Reshaping a minibinder against the quinol monooxygenase YgiN

We began with an 87-residue helical minibinder that laid its second and fourth helices against quinol monooxygenase YgiN from Bacillales. All structures and effects described here came from computation, not from experiment.

The target sequence: MSKYSLLGKFTVQEGKRDTLTDILLKAAESMMNLDECQIYLVNISEVELNTVYVYEVWRDEEAHQASLTLEATQTLIKRAKPIITGMERICTLKTVGGKGV

The starting design: GVEEVINLLKTGKEKNEATLFQYVVMELVDLPDKDDYKKFNRLMQAVKENSKDGRLYRKIKKYSKRLLPESAKIKARESGKGPKKNQ

Backbone model:
Amino acid sequence: MSKYSLLGKFTVQEGKRDTLTDILLKAAESMMNLDECQIYLVNISEVELNTVYVYEVWRDEEAHQASLTLEATQTLIKRAKPIITGMERICTLKTVGGKGV
Amino acid sequence: GVEEVINLLKTGKEKNEATLFQYVVMELVDLPDKDDYKKFNRLMQAVKENSKDGRLYRKIKKYSKRLLPESAKIKARESGKGPKKNQ
């Protein structure tokens, strides 16, 4: 059974990457009790110093869309938006299998 | 921002509706807290006008109870360009 996966990119105000990372890790903690979310990874680059990538794997597209509307997710969005300078969905993927899924 | 998302909606550069849904939600979430009902109304109108077969608009409306407190919906209507509840 294929799953809905996505890679997002956030650019952040200079000096604020650790702050954004903390906010997103709290989002990852809130996902631990959601069976619909299988993977939620917060990633940084040693080259792109003001960027954070988030890789997610969800049961399906609707589960991910619904999660964006949860009160806990809305709170995290409100905390993140003031320090984010850009946001881009790098890709949306159908995960067909592999280790960890 | 809101203007960037409106541009994506109008030009059709982003064809993935799930991606557009995420961008719209990210911009909508804090607009009531800022009392920026002009931007709110402009974004909702752009979604309504640029939703293929109404699909994106209906999805935003499906979650509107979660995304919009009732007081914000009242204030948006009173600004004279509020979103329609069933559009």
């Amino acid at each position: 059974m294929s799953k809905y996966s996505l890679l997002g990119k956030f650019t952040v105000q200079e000096g604020k990457r650790d702050t954004l990372t903390d906010i997103l890790l709290k989002a990852a903690e809130s996902m631990m009790n959601l069976d619909e979310c299988q993977i939620y990874l917060v990633n940084i680059s040693e080259v792109e110093l003001n960027t954070v990538y988030v890789y997610e794997v969800w049961r399906d597209e609707e589960a991910h869309q619904a999660s964006l509307t949860l009160e806990a997710t809305q709170t995290l969005i409100k905390r993140a938006k003031p320090i984010i300078t850009g946001m881009e969905r790098i890709c949306t993927l159908k995960t067909v299998g592999g280790k960890g899924v | 921002g809101v203007e960037e998302v409106i541009n994506l909606l109008k030009t059709g550069k982003e064809k993935n509706e799930a991606t557009l849904f995420q961008y719209v939600v990210m911009e909508l979430v804090d607009l009531p807290d800022k009392d920026d009902y002009k931007k709110f109304n402009r974004l909702m109108q752009a979604v309504k006008e640029n939703s293929k077969d109404g699909r994106l608009y209906r999805k935003i409306k499906k979650y509107s109870k979660r995304l919009l407190p009732e007081s914000a919906k009242i204030k948006a209507r009173e600004s004279g360009k509020g979103p329609k509840k069933n559009q």

Helix 2 ran across the target's Leu68, Ile77 and Met87, with hydrogen bonds to Arg89 at one end and salt bridges to Lys78 and Lys81 at the other. Helix 4 lay along the target's Glu62, Gln65, Ala66 and Thr69. Each round changed the best design so far, which we call the reference, and was compared with it.

Round 1. We opened with p.Thr19Asp and p.Lys62His. The binder's Thr19 had hydrogen-bonded to and rested against the target's Arg89, while Lys62 formed a salt bridge with target Glu62. So, how did the variant compare with the reference? It was predicted to bind more weakly. No reliable pose emerged, so there were no new contacts to read. Histidine is mostly uncharged and may have given up the salt bridge, but either change could have been responsible.

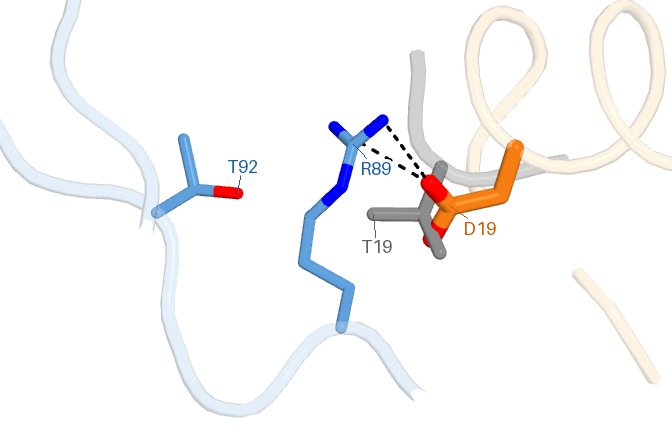
The p.Thr19Asp site near target Arg89 and Thr92, with the old side chain in gray, the new one in orange and target residues in blue. The close-ups each come from a single predicted structure, whose polar contacts are dashed; the text goes by what most predictions agree on, which may be fewer bonds.

Round 2. Next came p.Tyr23Leu, p.Pro32Ala and p.Leu67Phe. Tyr23 had lain against target Met87 and hydrogen-bonded to the Arg89 backbone, Pro32 had no lasting contact, and Leu67 touched target Thr69. The modeling suggested that these changes loosened binding. Again the placement was uncertain. Leucine lacks tyrosine's hydroxyl, which offered one possible reason.

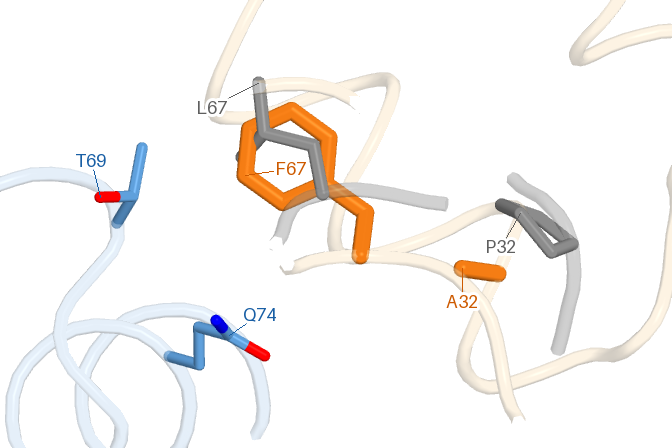
The p.Leu67Phe and p.Pro32Ala changes, with target Thr69 and Gln74.

Round 3. Here we had p.Gln22Met and p.Asp33Gln. Gln22 had touched target Leu68 and hydrogen-bonded to Arg89, and Asp33 had paired with target Lys78. The pair yielded a binder expected to grip more firmly, and it became the reference. Met22 settled against target Met87, while Gln33 hydrogen-bonded to Lys78. The whole pose shifted, bringing the binder's Asn16, Ala18 and Thr19 into new contacts with the target strand at Glu88 and Arg89, although Ala18 left Glu61 and Val25 left Leu68. A flexible, nonpolar methionine plausibly suited the surface around Met87, but the two changes were never separated.

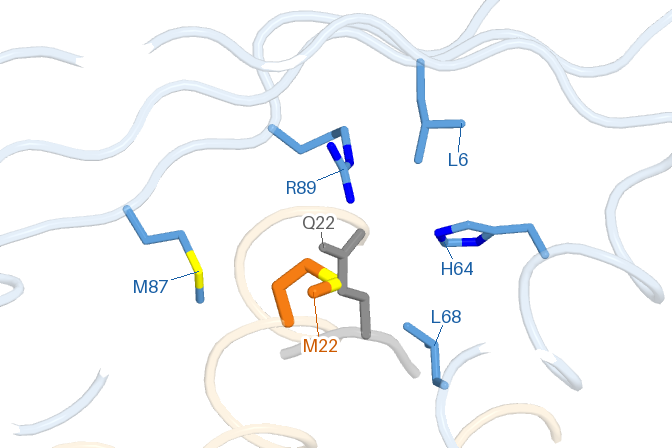
The p.Gln22Met site among target Leu6, His64, Leu68, Met87 and Arg89.

Round 4. On that design we tried p.Tyr23Trp and p.Tyr63Glu. Tyr23 now lay against target Met87 and hydrogen-bonded to its backbone, and Tyr63 covered target Leu68 and Thr69. Predicted affinity fell sharply. The complex could not be placed with confidence. Tryptophan may have been too bulky beside the strand, or glutamate's charge poorly suited to a leucine neighbor.

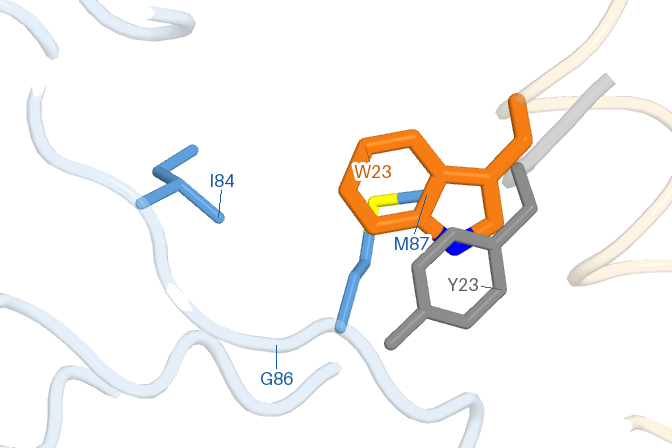
The p.Tyr23Trp site beside target Ile84, Gly86 and Met87.

Round 5. The changes were p.Asn16Asp and p.Glu27Gln. Asn16, in a binder loop, had hydrogen-bonded to the backbone of target Arg89, and Glu27 had formed a salt bridge with target Lys81. Against the reference, this variant was predicted to bind far more weakly. It gave no dependable pose. Both swaps preserved shape, so chemistry was the likelier cause: aspartate lacks asparagine's hydrogen-bond donor, and glutamine has no charge to offer a lysine.

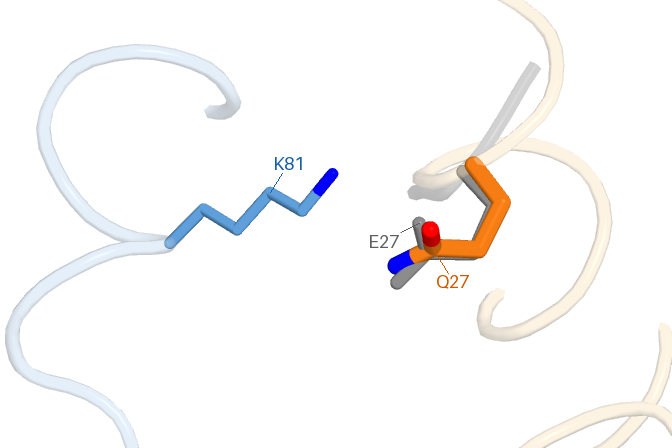
The p.Glu27Gln site and target Lys81, with the variant laid onto the earlier design's pose.

Round 6. We turned to p.Gln33Glu and p.Tyr63Trp. Gln33 had hydrogen-bonded to target Lys78, and Tyr63 had covered target Leu68 and Thr69. The modeled complex pointed to looser binding. Yet Glu33 made a salt bridge with Lys78, and Trp63 kept the tyrosine's partners. The binder's Met22 and Val25 reached Leu68, while Thr19 slipped off target Glu88. These contacts did not readily explain the decline.

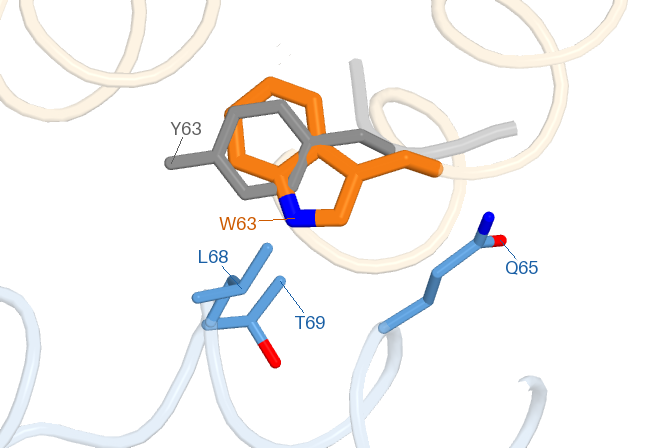
The p.Tyr63Trp site with target Gln65, Leu68 and Thr69.

Round 7. This round combined p.Phe21Met, p.Lys59Ile and p.Tyr63Phe. Phe21 and Tyr63 had both leaned on target Leu68, the tyrosine also on Thr69, and Lys59 had paired with target Glu61. The result was a binder with a much feebler predicted grip. Its position was unresolved. Losing the Lys59 charge and the Phe21 ring could each have hurt, though we could not divide the blame among the three changes.

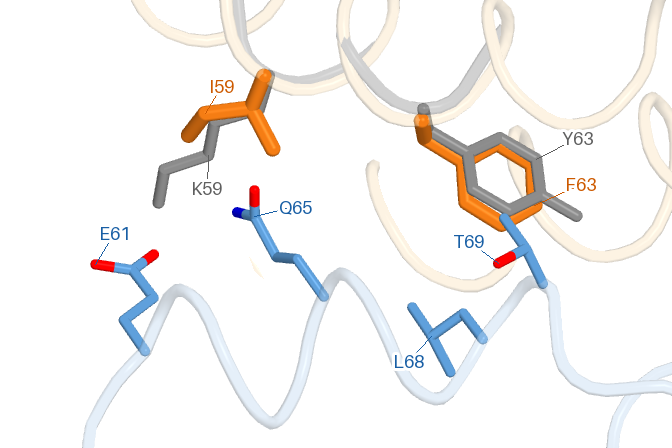
The p.Tyr63Phe and p.Lys59Ile sites with target Glu61, Gln65, Leu68 and Thr69, the variant laid onto the earlier design's pose.

Round 8. Then came p.Asn16Gln and p.Thr19His. Both original residues had hydrogen-bonded to the backbone of target Arg89, and Thr19 also touched Glu88. Computed affinity dropped steeply. No convincing pose was found. Bonds to a backbone demand precise geometry, and these longer side chains may have been unable to meet it.

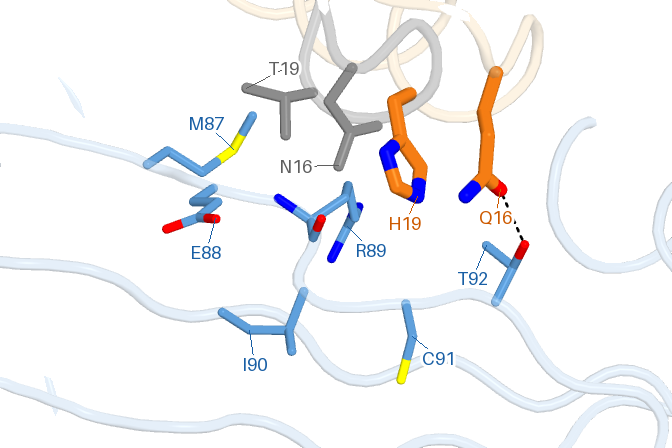
The p.Thr19His and p.Asn16Gln sites along the target stretch from Met87 to Thr92.

Round 9. We tested p.Ala18Trp and p.Lys62Asn. Ala18 had sat against target Arg89, and Lys62 had paired with target Glu62. Set beside the reference, the variant was expected to be a far weaker binder. Trp18 spread over Glu88 and Arg89, but the binder's Asn16 and Thr19 lost their hydrogen bonds to the strand, and Asn62 found no stable partner. Tyr63 gained a bond to the target's Leu68 backbone. The large ring probably displaced its neighbors, though the lost salt bridge may also have counted.

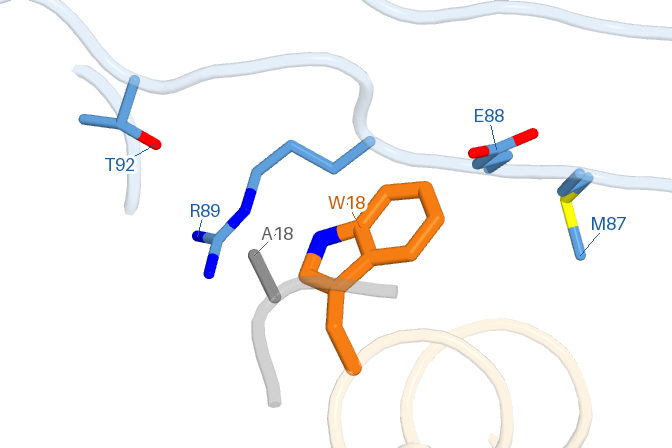
The p.Ala18Trp site with target Met87, Glu88, Arg89 and Thr92.

Round 10. Both p.Tyr63Val and p.Ser71Ile fell in helix 4. Tyr63 had covered target Leu68 and Thr69, whereas Ser71 had no regular partner. The model suggested that the pair tightened binding, and this became the reference. Val63 only grazed Thr69, and Ile71 only brushed target Gln74. The gains lay elsewhere: the binder's Asp30, Leu67 and Ile74 came against target Lys81, Thr69 and Glu71, respectively, while Gln33 lost its bond to Lys78. Removing a large ring may have let the helix settle differently, although Ile71 could have contributed too.

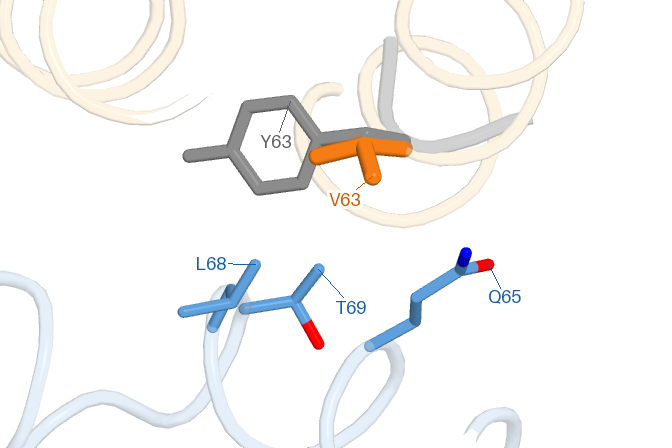
The p.Tyr63Val site with target Gln65, Leu68 and Thr69.

Round 11. To that design we added p.Ala18Gly, p.Asp30Glu and p.Glu78Arg. Ala18 had touched target Arg89, Asp30 had both touched and formed a salt bridge with target Lys81, and the binder's Glu78 had no consistent contact. These changes yielded a firmer predicted grip, and all three were carried forward. Gly18 hardly met Arg89, Glu30 kept the Lys81 bridge, and Arg78 made a new one with target Glu71. Val63 also reached target Gln65, while Met26 left Ile77. Turning an acid into a base near a target glutamate was an appealing explanation, but it was not tested alone.

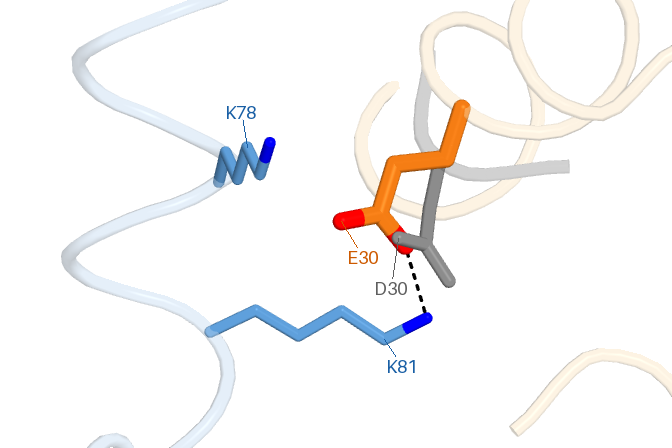
The p.Asp30Glu site with target Lys78 and Lys81.

Round 12. Next were p.Tyr23Leu, p.Gln33Asp and p.Ile60Leu. Tyr23 had held target Met87 through packing and a backbone hydrogen bond, Gln33 now hydrogen-bonded to target Gln74, and Ile60 had no settled target contact. Predicted affinity went far down. Leu23 scarcely reached Met87, Asp33 paired with target Lys78, and Leu60 remained unengaged. Met22 moved to target Leu68, abandoning Phe10, Glu88 and Arg89, while Met26 picked up Ile77 and Ile84. The binder's hold on the strand seemed to have loosened.

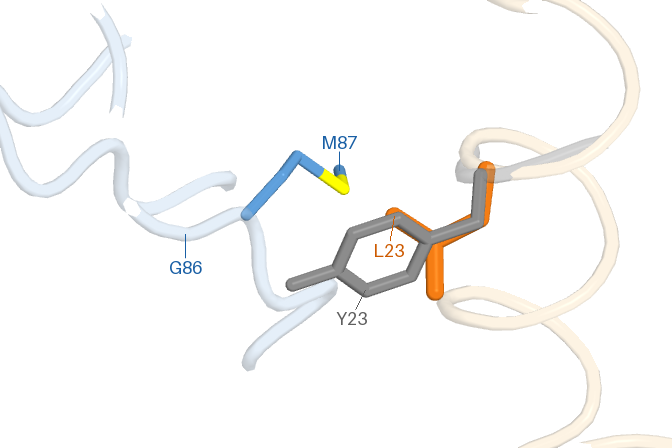
The p.Tyr23Leu site with target Gly86 and Met87.

Round 13. We then took p.Tyr23Leu and p.Gln33Asp alone, again replacing the partners of target Met87 and Gln74. Compared with the reference, this variant was predicted to bind more weakly. Leu23 again made little contact, Asp33 bridged to Lys78, and Met22 lost the same partners. The setback was smaller than in round 12, implying that p.Ile60Leu had added a cost there, perhaps through the binder's own packing.

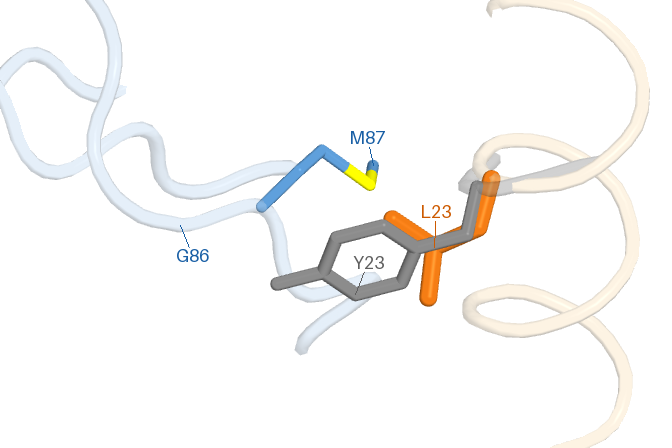
The p.Tyr23Leu change beside target Gly86 and Met87.

Round 14. This time the changes were p.Tyr23Asn and p.Lys62Tyr. Tyr23 had been bonded to the target's Met87 backbone, while Lys62 by now only skimmed target Glu62 and Gln65. The modeled complex indicated much looser binding. Asn23 still touched Met87 but made no hydrogen bond, Tyr62 lay on Gln65, and the binder's Arg78 lost its bridge to target Glu71. Asparagine was probably too short to stand in for tyrosine, though Tyr62 may also have disturbed helix 4.

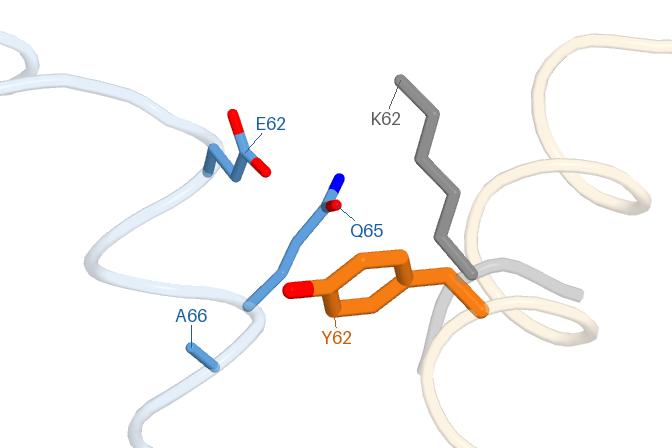
The p.Lys62Tyr site with target Glu62, Gln65 and Ala66.

Round 15. We paired p.Gln33Tyr with p.Val63Gln. Gln33 had hydrogen-bonded to target Gln74, and Val63 had rested on target Gln65. This produced a binder expected to grip much less firmly. Tyr33 kept the bond to Gln74, and Gln63 bonded to the Gln65 backbone and touched Leu68. Met22 lost target Glu88, while Met26 regained Ile77. Little in these contacts accounted for so large a loss.

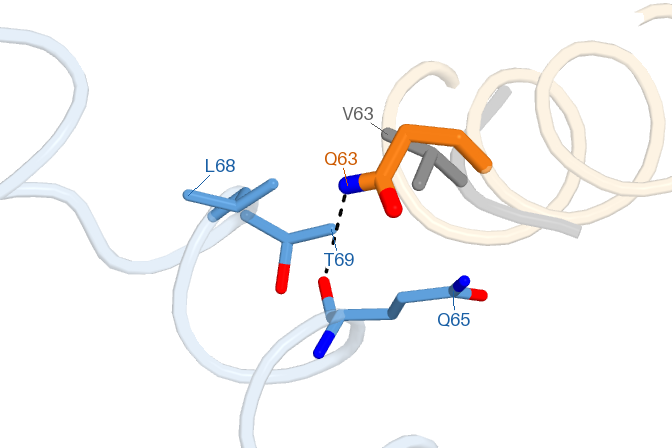
The p.Val63Gln site with target Gln65, Leu68 and Thr69.

Round 16. Here we made p.Glu30Tyr and p.Arg66Gly. Glu30 had formed a salt bridge with target Lys81, and Arg66 had lain across target Ala66 and Thr69. Computed affinity went down. Tyr30 lay against target Lys78 and Lys81 without a charge to pair with them, and Gly66 barely reached Thr69. The binder's Arg77 and Arg78 both lost their bridges to target Glu71. Lost charge pairing probably mattered, and glycine may have made helix 4 less stable.

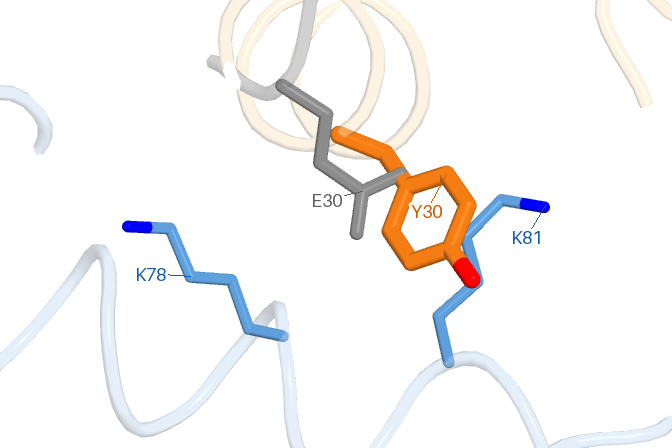
The p.Glu30Tyr site with target Lys78 and Lys81.

The best design overall came from round 11. It had a confidently modeled interface and was predicted to bind far better than the start, carrying p.Ala18Gly, p.Gln22Met, p.Asp30Glu, p.Asp33Gln, p.Tyr63Val, p.Ser71Ile and p.Glu78Arg.

Its sequence: GVEEVINLLKTGKEKNEGTLFMYVVMELVELPQKDDYKKFNRLMQAVKENSKDGRLYRKIKKVSKRLLPEIAKIKARRSGKGPKKNQ

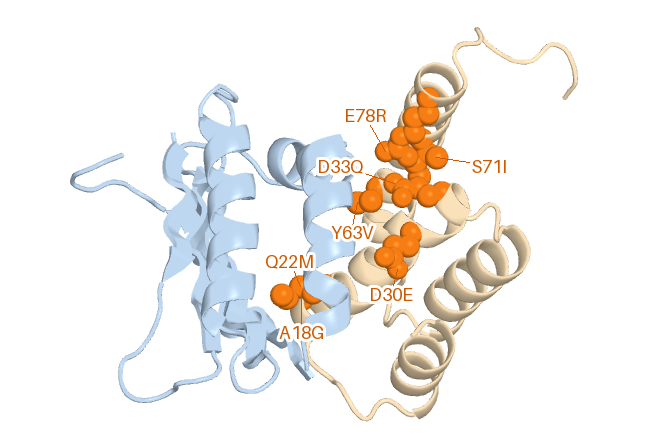
The whole final complex, with the target in pale blue, the binder in pale orange and side chains that differ from the start as orange spheres.

So what did this target want? Since changes always came in groups, the lessons for single positions remained inferences. Along the target strand, the predictions favored short polar side chains, Asn16 and Thr19, bonded to the Arg89 backbone, with a small residue at binder position 18. They favored Met22 spanning target Phe10 and Met87 to Arg89, and Tyr23 both packing against Met87 and bonding to its backbone. The binder's Phe21, Val25, Met26 and Val29 supplied nonpolar cover for target Leu68, Met87 and Ile77.

Around that core, the predictions favored matched charges: acids at binder positions 27 and 30 for target Lys81, Lys59 for target Glu61, and Arg77 and Arg78 for target Glu71. They also favored neutral Gln33, compact Val63, and Arg66 and Leu67 against target Thr69. They argued against crowding the strand, replacing Tyr23 or removing the charges facing Lys81 and Glu61, and against counting on an added salt bridge, since the variants that restored one to target Lys78 all fared worse.